# A nanobody against a cyclic nucleotide-binding protein from Dialister

The target, a cyclic nucleotide-binding domain-containing protein: MNHKNYEGLPLFRDMEESRIREILLTAGCYIRNFKKGNYIYEENEIIRSIGLILSGHVYMIREDLWGEKDILVRMGRGELFGENFACSPHPASSVTFYAQEEAEVLFIPYDRLLRHAGDGDVLVFIKNLIAMMTSKSQELMRKINVISRKSLRAKIQCFLSMEAEKAGSCDFTIPFSREDMAEYICANRSALSRELRAMEKDGLITLQGRKCHILQK

The starting nanobody: EVKLVESGGGLVQPGGSLRLSCAASGFSVSLALMAWYRQTPGKQRDLVADIVSSGSTAYGDSVKGRFTISRDNTKNTVYLQMNSLKPEDTAVYYCTAVYFVGPETLDLRESWGQGTQVTVSS

Computed backbone of the complex, before any changes:
């Protein structure tokens, strides 16, 4: 028996299984599976459905003039893709969406969704979908704020300030490995480590592994 | 195992009528979202009409008032009644279905028929 695990997905928060079935059917959502290496959407394709990743990973890529794949975004379970095109008046994709590994995707056909907005709980589903898009936009704005700083130290200070704000304390745990933090702020791993040590020496922070204390004066 | 078979297409004069049929097997049309799409050469597919399991219907703007989707649950068949046909209605019409693969799952699948040609010309 096939069972789809929607647990923990914001789109279905606080919904009983019977309600989820009704909404998915009324909105015309459907599931497809992709093998490693399958293209989900290709560049210049008209994208009609938003994808929600139920399992696996989907990469947003663009091929350069020599045929090399340039990975722009890596996305996993619970993340949306294709919404920038499916919800746009110009739905022709400027990128390719590609299954890096076996992936399962829920497709949300935007036009059909809107045509049934007044039916059952479809409006609730649309509100949850908008909330997901808003959350994604806010995280992108946070990342832009960090990566747009001019120096590595300024990027780190911005990042740590945001983490402290999320924790409500100048004493918090950095939620990334050093490798993942370097990737997030678009910096070299070794340079990040050296700058963190310099910031400790300068009395700006203390670090024990991922435990961080911002030193206020 | 799921199969959708369209029929009823053909050549018709402007202002005429046609009735398309889509016979389904492998699932119950009463428990599915059934739809008609159309595609002209060199253009993307457009939603023409759909009917959800509750019986609620929706139509594309260009066909509202002229086309009617309906279903017969006892024959497991969906219909598209097309009236006041115009040359711009010329297309391949596809029956589609979204359905659960089993009664106790959230596993939804989409299936497409092979299409039936409708040609409106004098």
């Amino acid at each position: 028996m096939n069972h789809k695990n929607y647990e923990g997905l914001p789109l279905f928060r606080d919904m009983e299984e019977s309600r989820i079935r009704e909404i998915l059917l009324t909105a015309g959502c459907y599931i497809r599976n992709f093998k490693k290496g399958n293209y989900i959407y290709e560049e210049n394709e008209i994208i009609r459905s938003i994808g929600l990743i139920l399992s696996g990973h989907v990469y947003m890529i663009r091929e350069d003039l020599w045929g090399e794949k340039d990975i722009l975004v890596r996305m996993g379970r619970g993340e949306l893709f294709g919404e920038n095109f499916a919800c746009s008046p110009h739905p022709a994709s400027s990128v390719t969406f590609y299954a890096q590994e076996e992936a399962e995707v829920l497709f949300i056909p935007y036009d059909r969704l809107l045509r049934h907005a007044g039916d059952g709980d479809v409006l609730v589903f649309i509100k949850n979908l908008i909330a997901m898009m808003t959350s994604k936009s806010q995280e992108l704005m946070r990342k832009i704020n960090v990566i747009s700083r001019k120096s590595l130290r300024a990027k780190i200070q911005c990042f740590l300030s945001m983490e402290a704000e999320k924790a409500g304390s100048c004493d918090f745990t950095i939620p990334f490995s050093r490798e993942d933090m370097a990737e997030y702020i678009c910096a070299n791993r070794s340079a990040l480590s050296r700058e963190l040590r310099a910031m400790e020496k300068d009395g700006l922070i203390t670090l024990q592994g991922r435990k961080c204390h911002i030193l206020q004066k | 195992e799921v199969k959708l078979v369209e029929s009823g297409g053909g050549l018709v004069q402007p202002g005429g009528s046609l009735r398309l049929s889509c016979a389904a097997s492998g699932f119950s049309v009463s428990l599915a979202l059934m739809a008609w799409y159309r595609q002209t050469p060199g253009k993307q597919r457009d939603l023409v009409a759909d009917i959800v399991s509750s019986g609620s219907t929706a139509y594309g703007d260009s066909v509202k008032g002229r086309f009617t989707i309906s279903r017969d649950n006892t024959k497991n068949t969906v219909y598209l009644q097309m009236n006041s046909l115009k040359p711009e209605d010329t297309a391949v019409y596809y029956c589609t279905a979204v359905y659960f693969v089993g009664p106790e799952t959230l596993d939804l699948r989409e299936s497409w028929g092979q299409g039936t040609q409708v040609t409106v010309s004098s």

The site includes a target helix running through R21, L25 and T26, a short loop at G28, and a strand carrying Y30 and I31. Nearby, another helix presents R112, R115 and H116. The binder's CDR3 lies along the first helix and the strand, while CDR1, CDR2 and part of the framework face the second helix.

All structures here are computed, and every verdict on binding is a prediction from a modeled interface, not a measurement. Each variant is compared with the reference, the best design so far. Numbering is sequential along each chain and follows no antibody scheme.

## CDR2 and the target's D119

Binder S56, in CDR2, hydrogen-bonds to target D119. What does S56R do?

Prediction: The swap is expected to enhance affinity, and this variant becomes the reference. R56 rests against target H116 and gives up serine's hydrogen bond. Binder D50 loses its packing with H116 and its salt bridge to target R112, and binder E110 loses its bridge to target R32. A long, positive side chain may suit the neighborhood of acidic D119, though these contacts alone do not explain the gain.

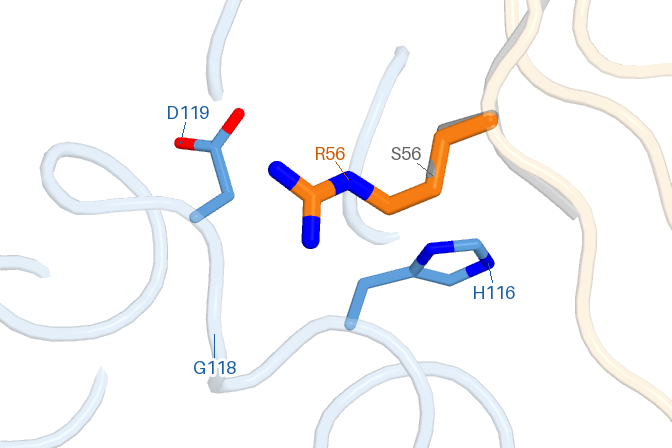
S56R beside target H116, G118 and D119, with the old side chain gray, the new one orange and target residues blue. Here and below, any dashes link polar atoms that lie close in one sampled model; the text counts only contacts that most of the models share.

## CDR3 and CDR1 along the R21 helix and G28 loop

Binder E104, in CDR3, only grazes target R21. How does E104Y fare?

Prediction: It scores far below the reference and is dropped. Tyrosine makes the same faint contact, so the interface offers no clear cause. Losing a negative charge near R21 is one possibility.

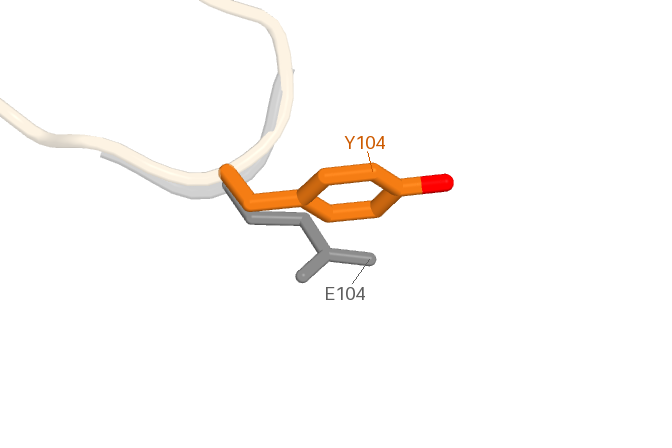
E104Y, with no target residue near enough to draw.

Binder V98, also in CDR3, sits against target G28. What follows from V98T, which trades a methyl group for a hydroxyl?

Prediction: The swap is predicted to impair binding greatly, so valine stays. T98 still meets G28, and binder D50 regains its salt bridge to target R112, but binder L108 loses its backbone hydrogen bond with target I31. A polar group may fit poorly here and disturb how CDR3 pairs with the strand.

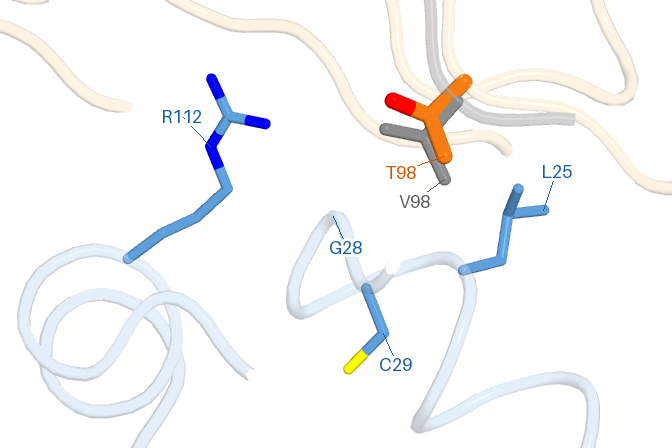
V98T among target L25, G28, C29 and R112.

In CDR1, binder L33 leans on target R112. What happens with the smaller, polar side chain of L33S?

Prediction: This variant is a better predicted binder, and L33S joins S56R in the reference. S33 touches target L25 and hydrogen-bonds to its backbone and to R112. That arginine recovers its salt bridge with binder D50 but loses its hydrogen bond with binder Y37. Serine probably satisfies polar groups that leucine can only cover.

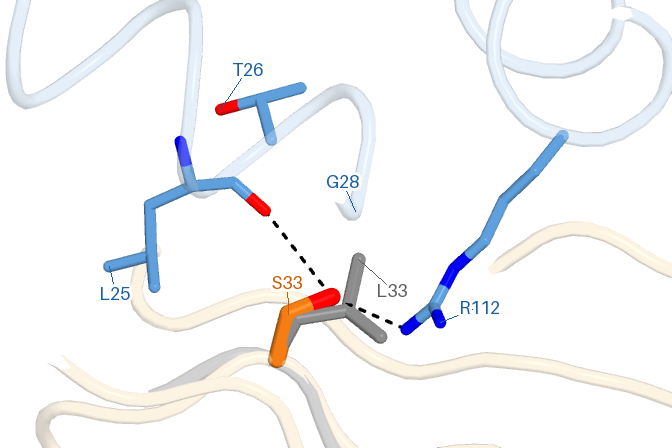
L33S with target L25, T26, G28 and R112.

The backbone of binder G102, in CDR3, hydrogen-bonds to target R21. What is the effect of adding a side chain with G102S?

Prediction: The variant scores level with the reference and is not kept. S102 hardly reaches R21, but the backbone of binder P103 takes over the bond, and binder T105 meets target N2. These shifts seem to balance.

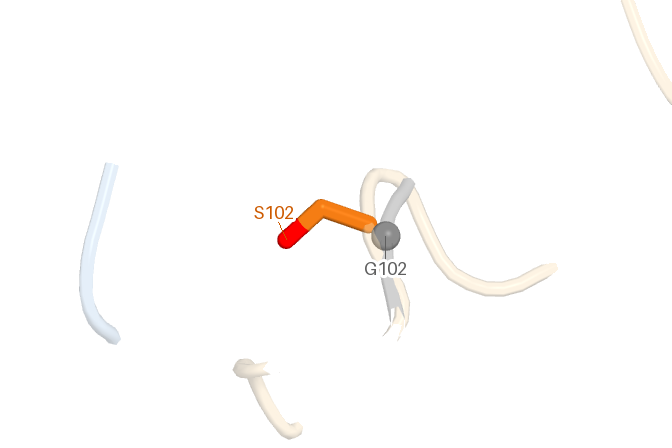
G102S, with no target residue within drawing range.

Binder F100 lays its CDR3 ring against target R21 and L25. How does F100T compare?

Prediction: Expected affinity is about the same, and phenylalanine stays. T100 touches both residues and hydrogen-bonds to R21, while binder G102 and T105 lose their backbone bonds to that arginine. With other contacts also coming and going, this looks like an even trade.

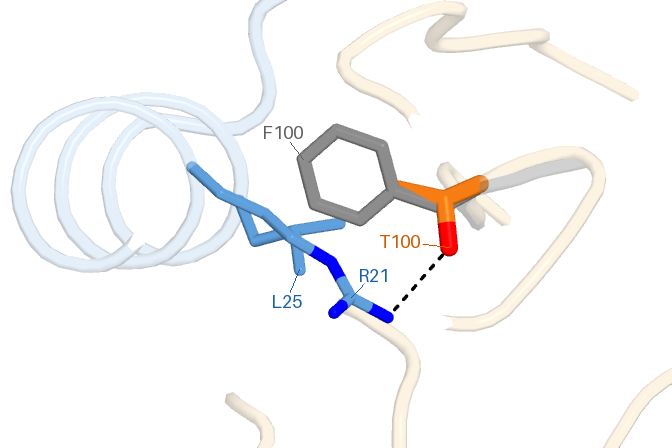
F100T against target R21 and L25.

Return to binder G102 and its backbone bond to target R21. What does the bulkier swap G102L bring?

Prediction: Modeled binding is essentially unchanged, and the reference stands. Leucine finds no lasting partner, and binder P103 again bonds to R21. Both swaps at this position suggest that a neighbor's backbone can do glycine's job.

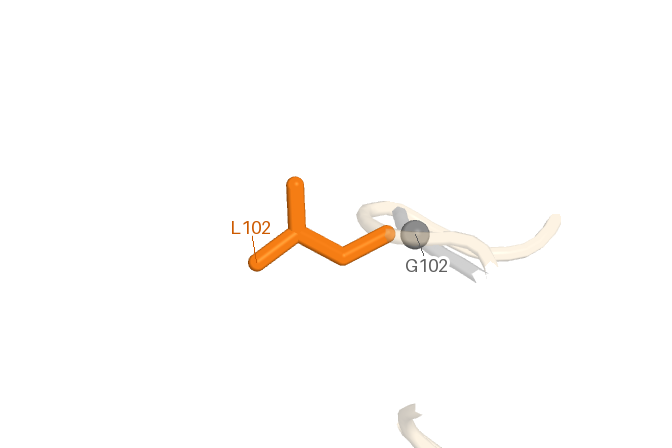
G102L, with no target residue close enough to show.

## The Y30 strand and the CDR2 face

Binder R109, in CDR3, brushes target Y30. What comes of removing its charge with R109Q?

Prediction: The variant is a comparable predicted binder and is set aside. Glutamine touches Y30 just as lightly, and framework L47 slips off target R115. The charge appears to matter little in this setting.

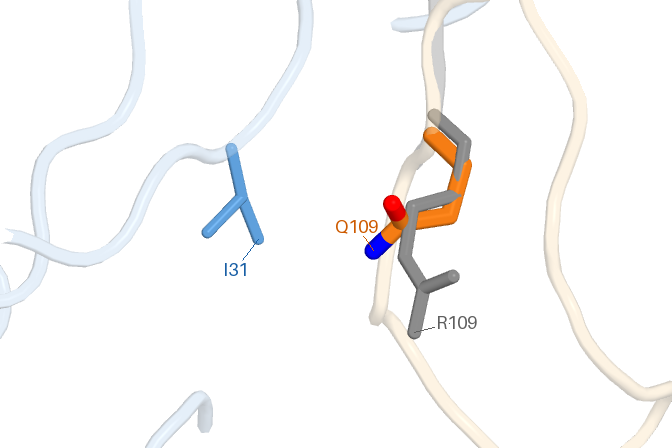
R109Q near target I31.

In CDR2, binder S53 makes only glancing contact with target L25. Where does S53E rank?

Prediction: It scores alongside the reference, so serine remains. E53 settles against L25, and the backbone of binder L47 bonds to target R115. The cost of placing a charge beside a hydrophobic side chain may offset the added contact.

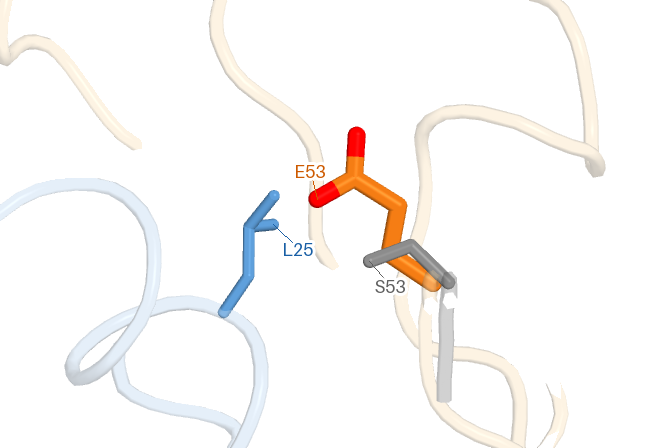
S53E next to target L25.

Binder D50, in CDR2, nestles against target R112 and H116, with a salt bridge to the former and a hydrogen bond to the latter. What about D50N, similar in shape but neutral?

Prediction: The swap is expected to reduce affinity sharply and is rejected. N50 keeps only the hydrogen bond to H116, and binder L47 loses contact with target R115. This basic patch probably favors a negative partner. The S56R variant scores well without the salt bridge, so the charge itself may matter more than one exact pairing.

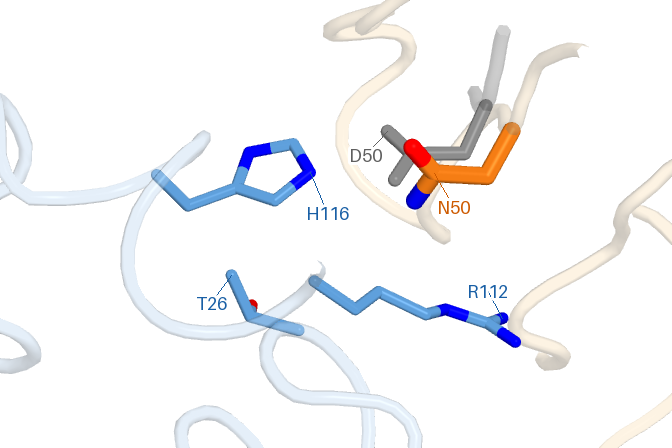
D50N with target T26, R112 and H116.

Binder Y59, also in CDR2, hydrogen-bonds through its backbone to target R115. How does the larger ring of Y59W perform?

Prediction: Computed binding holds steady, and tyrosine is retained. The backbone bond survives, and R115 gains a salt bridge with binder D61 while losing contact with binder L47. A main-chain contact plausibly works with either ring.

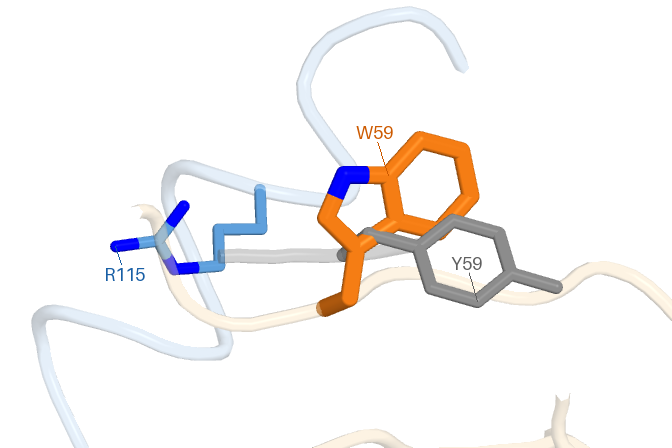
Y59W beside target R115.

## CDR3 and CDR2, from the target's N-terminus to I31

Binder D107, in CDR3, skims target M1 and I31. What happens when D107F offers them an aromatic ring?

Prediction: This variant is a poorer predicted binder, so aspartate stays. F107 does press against both residues, but binder G102 loses its backbone bond to target R21. The G102 swaps tolerate that loss with P103 stepping in, whereas no substitute appears here. The ring may pull the loop out of position.

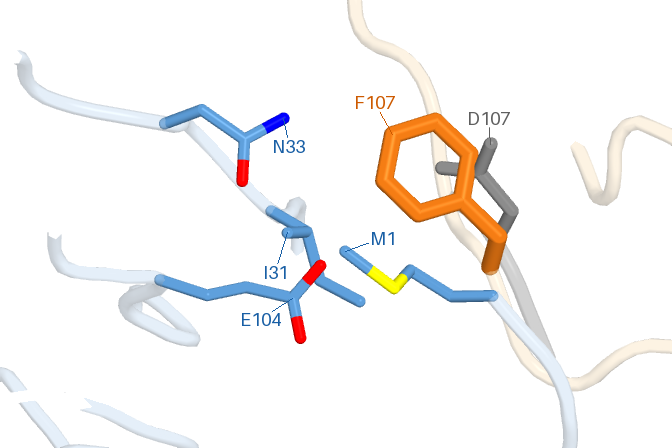
D107F with the target's M1, I31, N33 and E104.

Binder E104 now lies at the fringe of target E17 and R21. What does shortening it with E104D do?

Prediction: The variant roughly ties with the reference and is not carried forward. D104 only brushes target N2. Set beside E104Y, this suggests that the position prefers an acid or dislikes a bulky ring, even with so little direct contact.

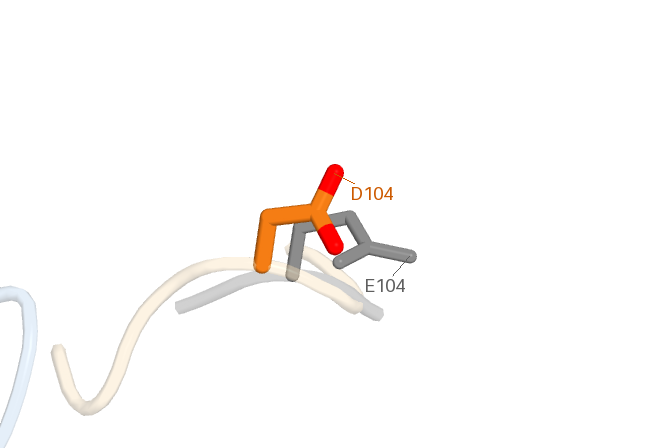
E104D, with no target residue near enough to appear.

Binder V52, in CDR2, rests on target T26. How does the extra carbon of V52L play out?

Prediction: Expected affinity hardly moves, and valine remains. L52 reaches target H116 as well as T26, and framework R45 and L47 add contacts with target R48, D111 and R115. Why these bring no benefit is unclear.

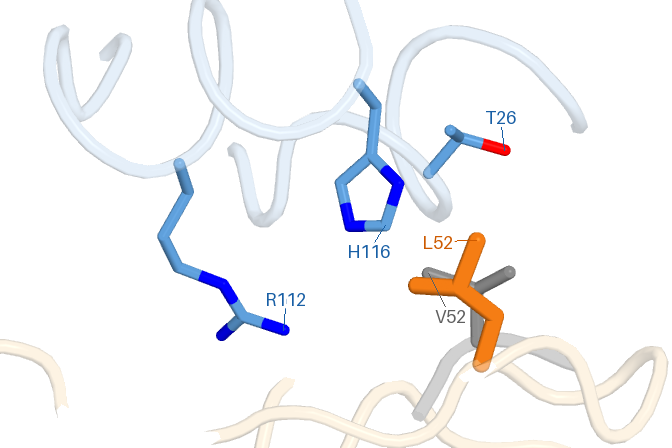
V52L among target T26, R112 and H116.

Binder L108, in CDR3, lies against target L24, C29 and Y30, and pairs backbone to backbone with I31. What results from L108V?

Prediction: The swap is predicted to improve binding and is kept. V108 leaves L24, holds the other contacts and now also fits against I31. Binder F100 picks up L24, while binder R109 meets I31 and hydrogen-bonds to target N33. Valine, branched at its beta carbon, favors an extended backbone and may seat this segment better along the strand.

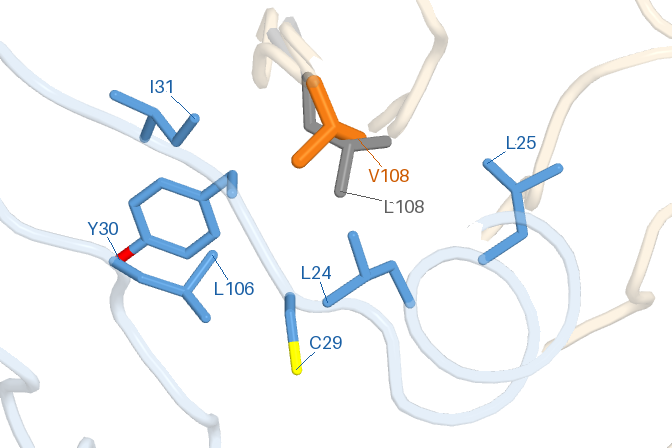
L108V with the target's L24, L25, C29, Y30, I31 and L106.

## The whole interface

The best design, S56R/L33S/L108V, scores far above the start, and its interface is predicted with confidence. In this model, binder R56 forms a salt bridge with target D119.

Its sequence: EVKLVESGGGLVQPGGSLRLSCAASGFSVSLASMAWYRQTPGKQRDLVADIVSSGRTAYGDSVKGRFTISRDNTKNTVYLQMNSLKPEDTAVYYCTAVYFVGPETLDVRESWGQGTQVTVSS

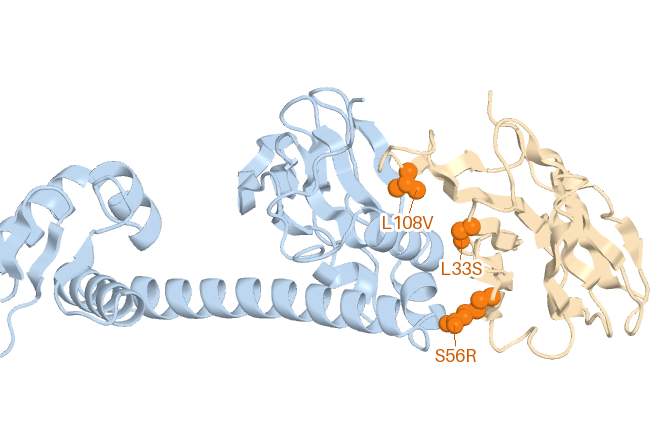
The final complex, with the target pale blue, the binder pale orange and side chains that differ from the start as orange spheres.

What does this target want from a binder? Around target R112, H116 and D119, the predictions favor complementary polar chemistry: an acid at binder position 50, a small hydrogen-bonding side chain at 33 and arginine at 56. Along target G28 to I31, they favor valine at binder positions 98 and 108, with the backbone paired to I31. Binder F100 and L106 cover the R21 helix, although threonine serves about as well at 100 and position 106 is untested.

The predictions argue against neutralizing binder D50, putting polar threonine at 98, or replacing the CDR3 acids at 104 and 107 with aromatic rings. Larger side chains at binder positions 52, 53, 59 and 102 bring no predicted gain, even where they touch more of the target.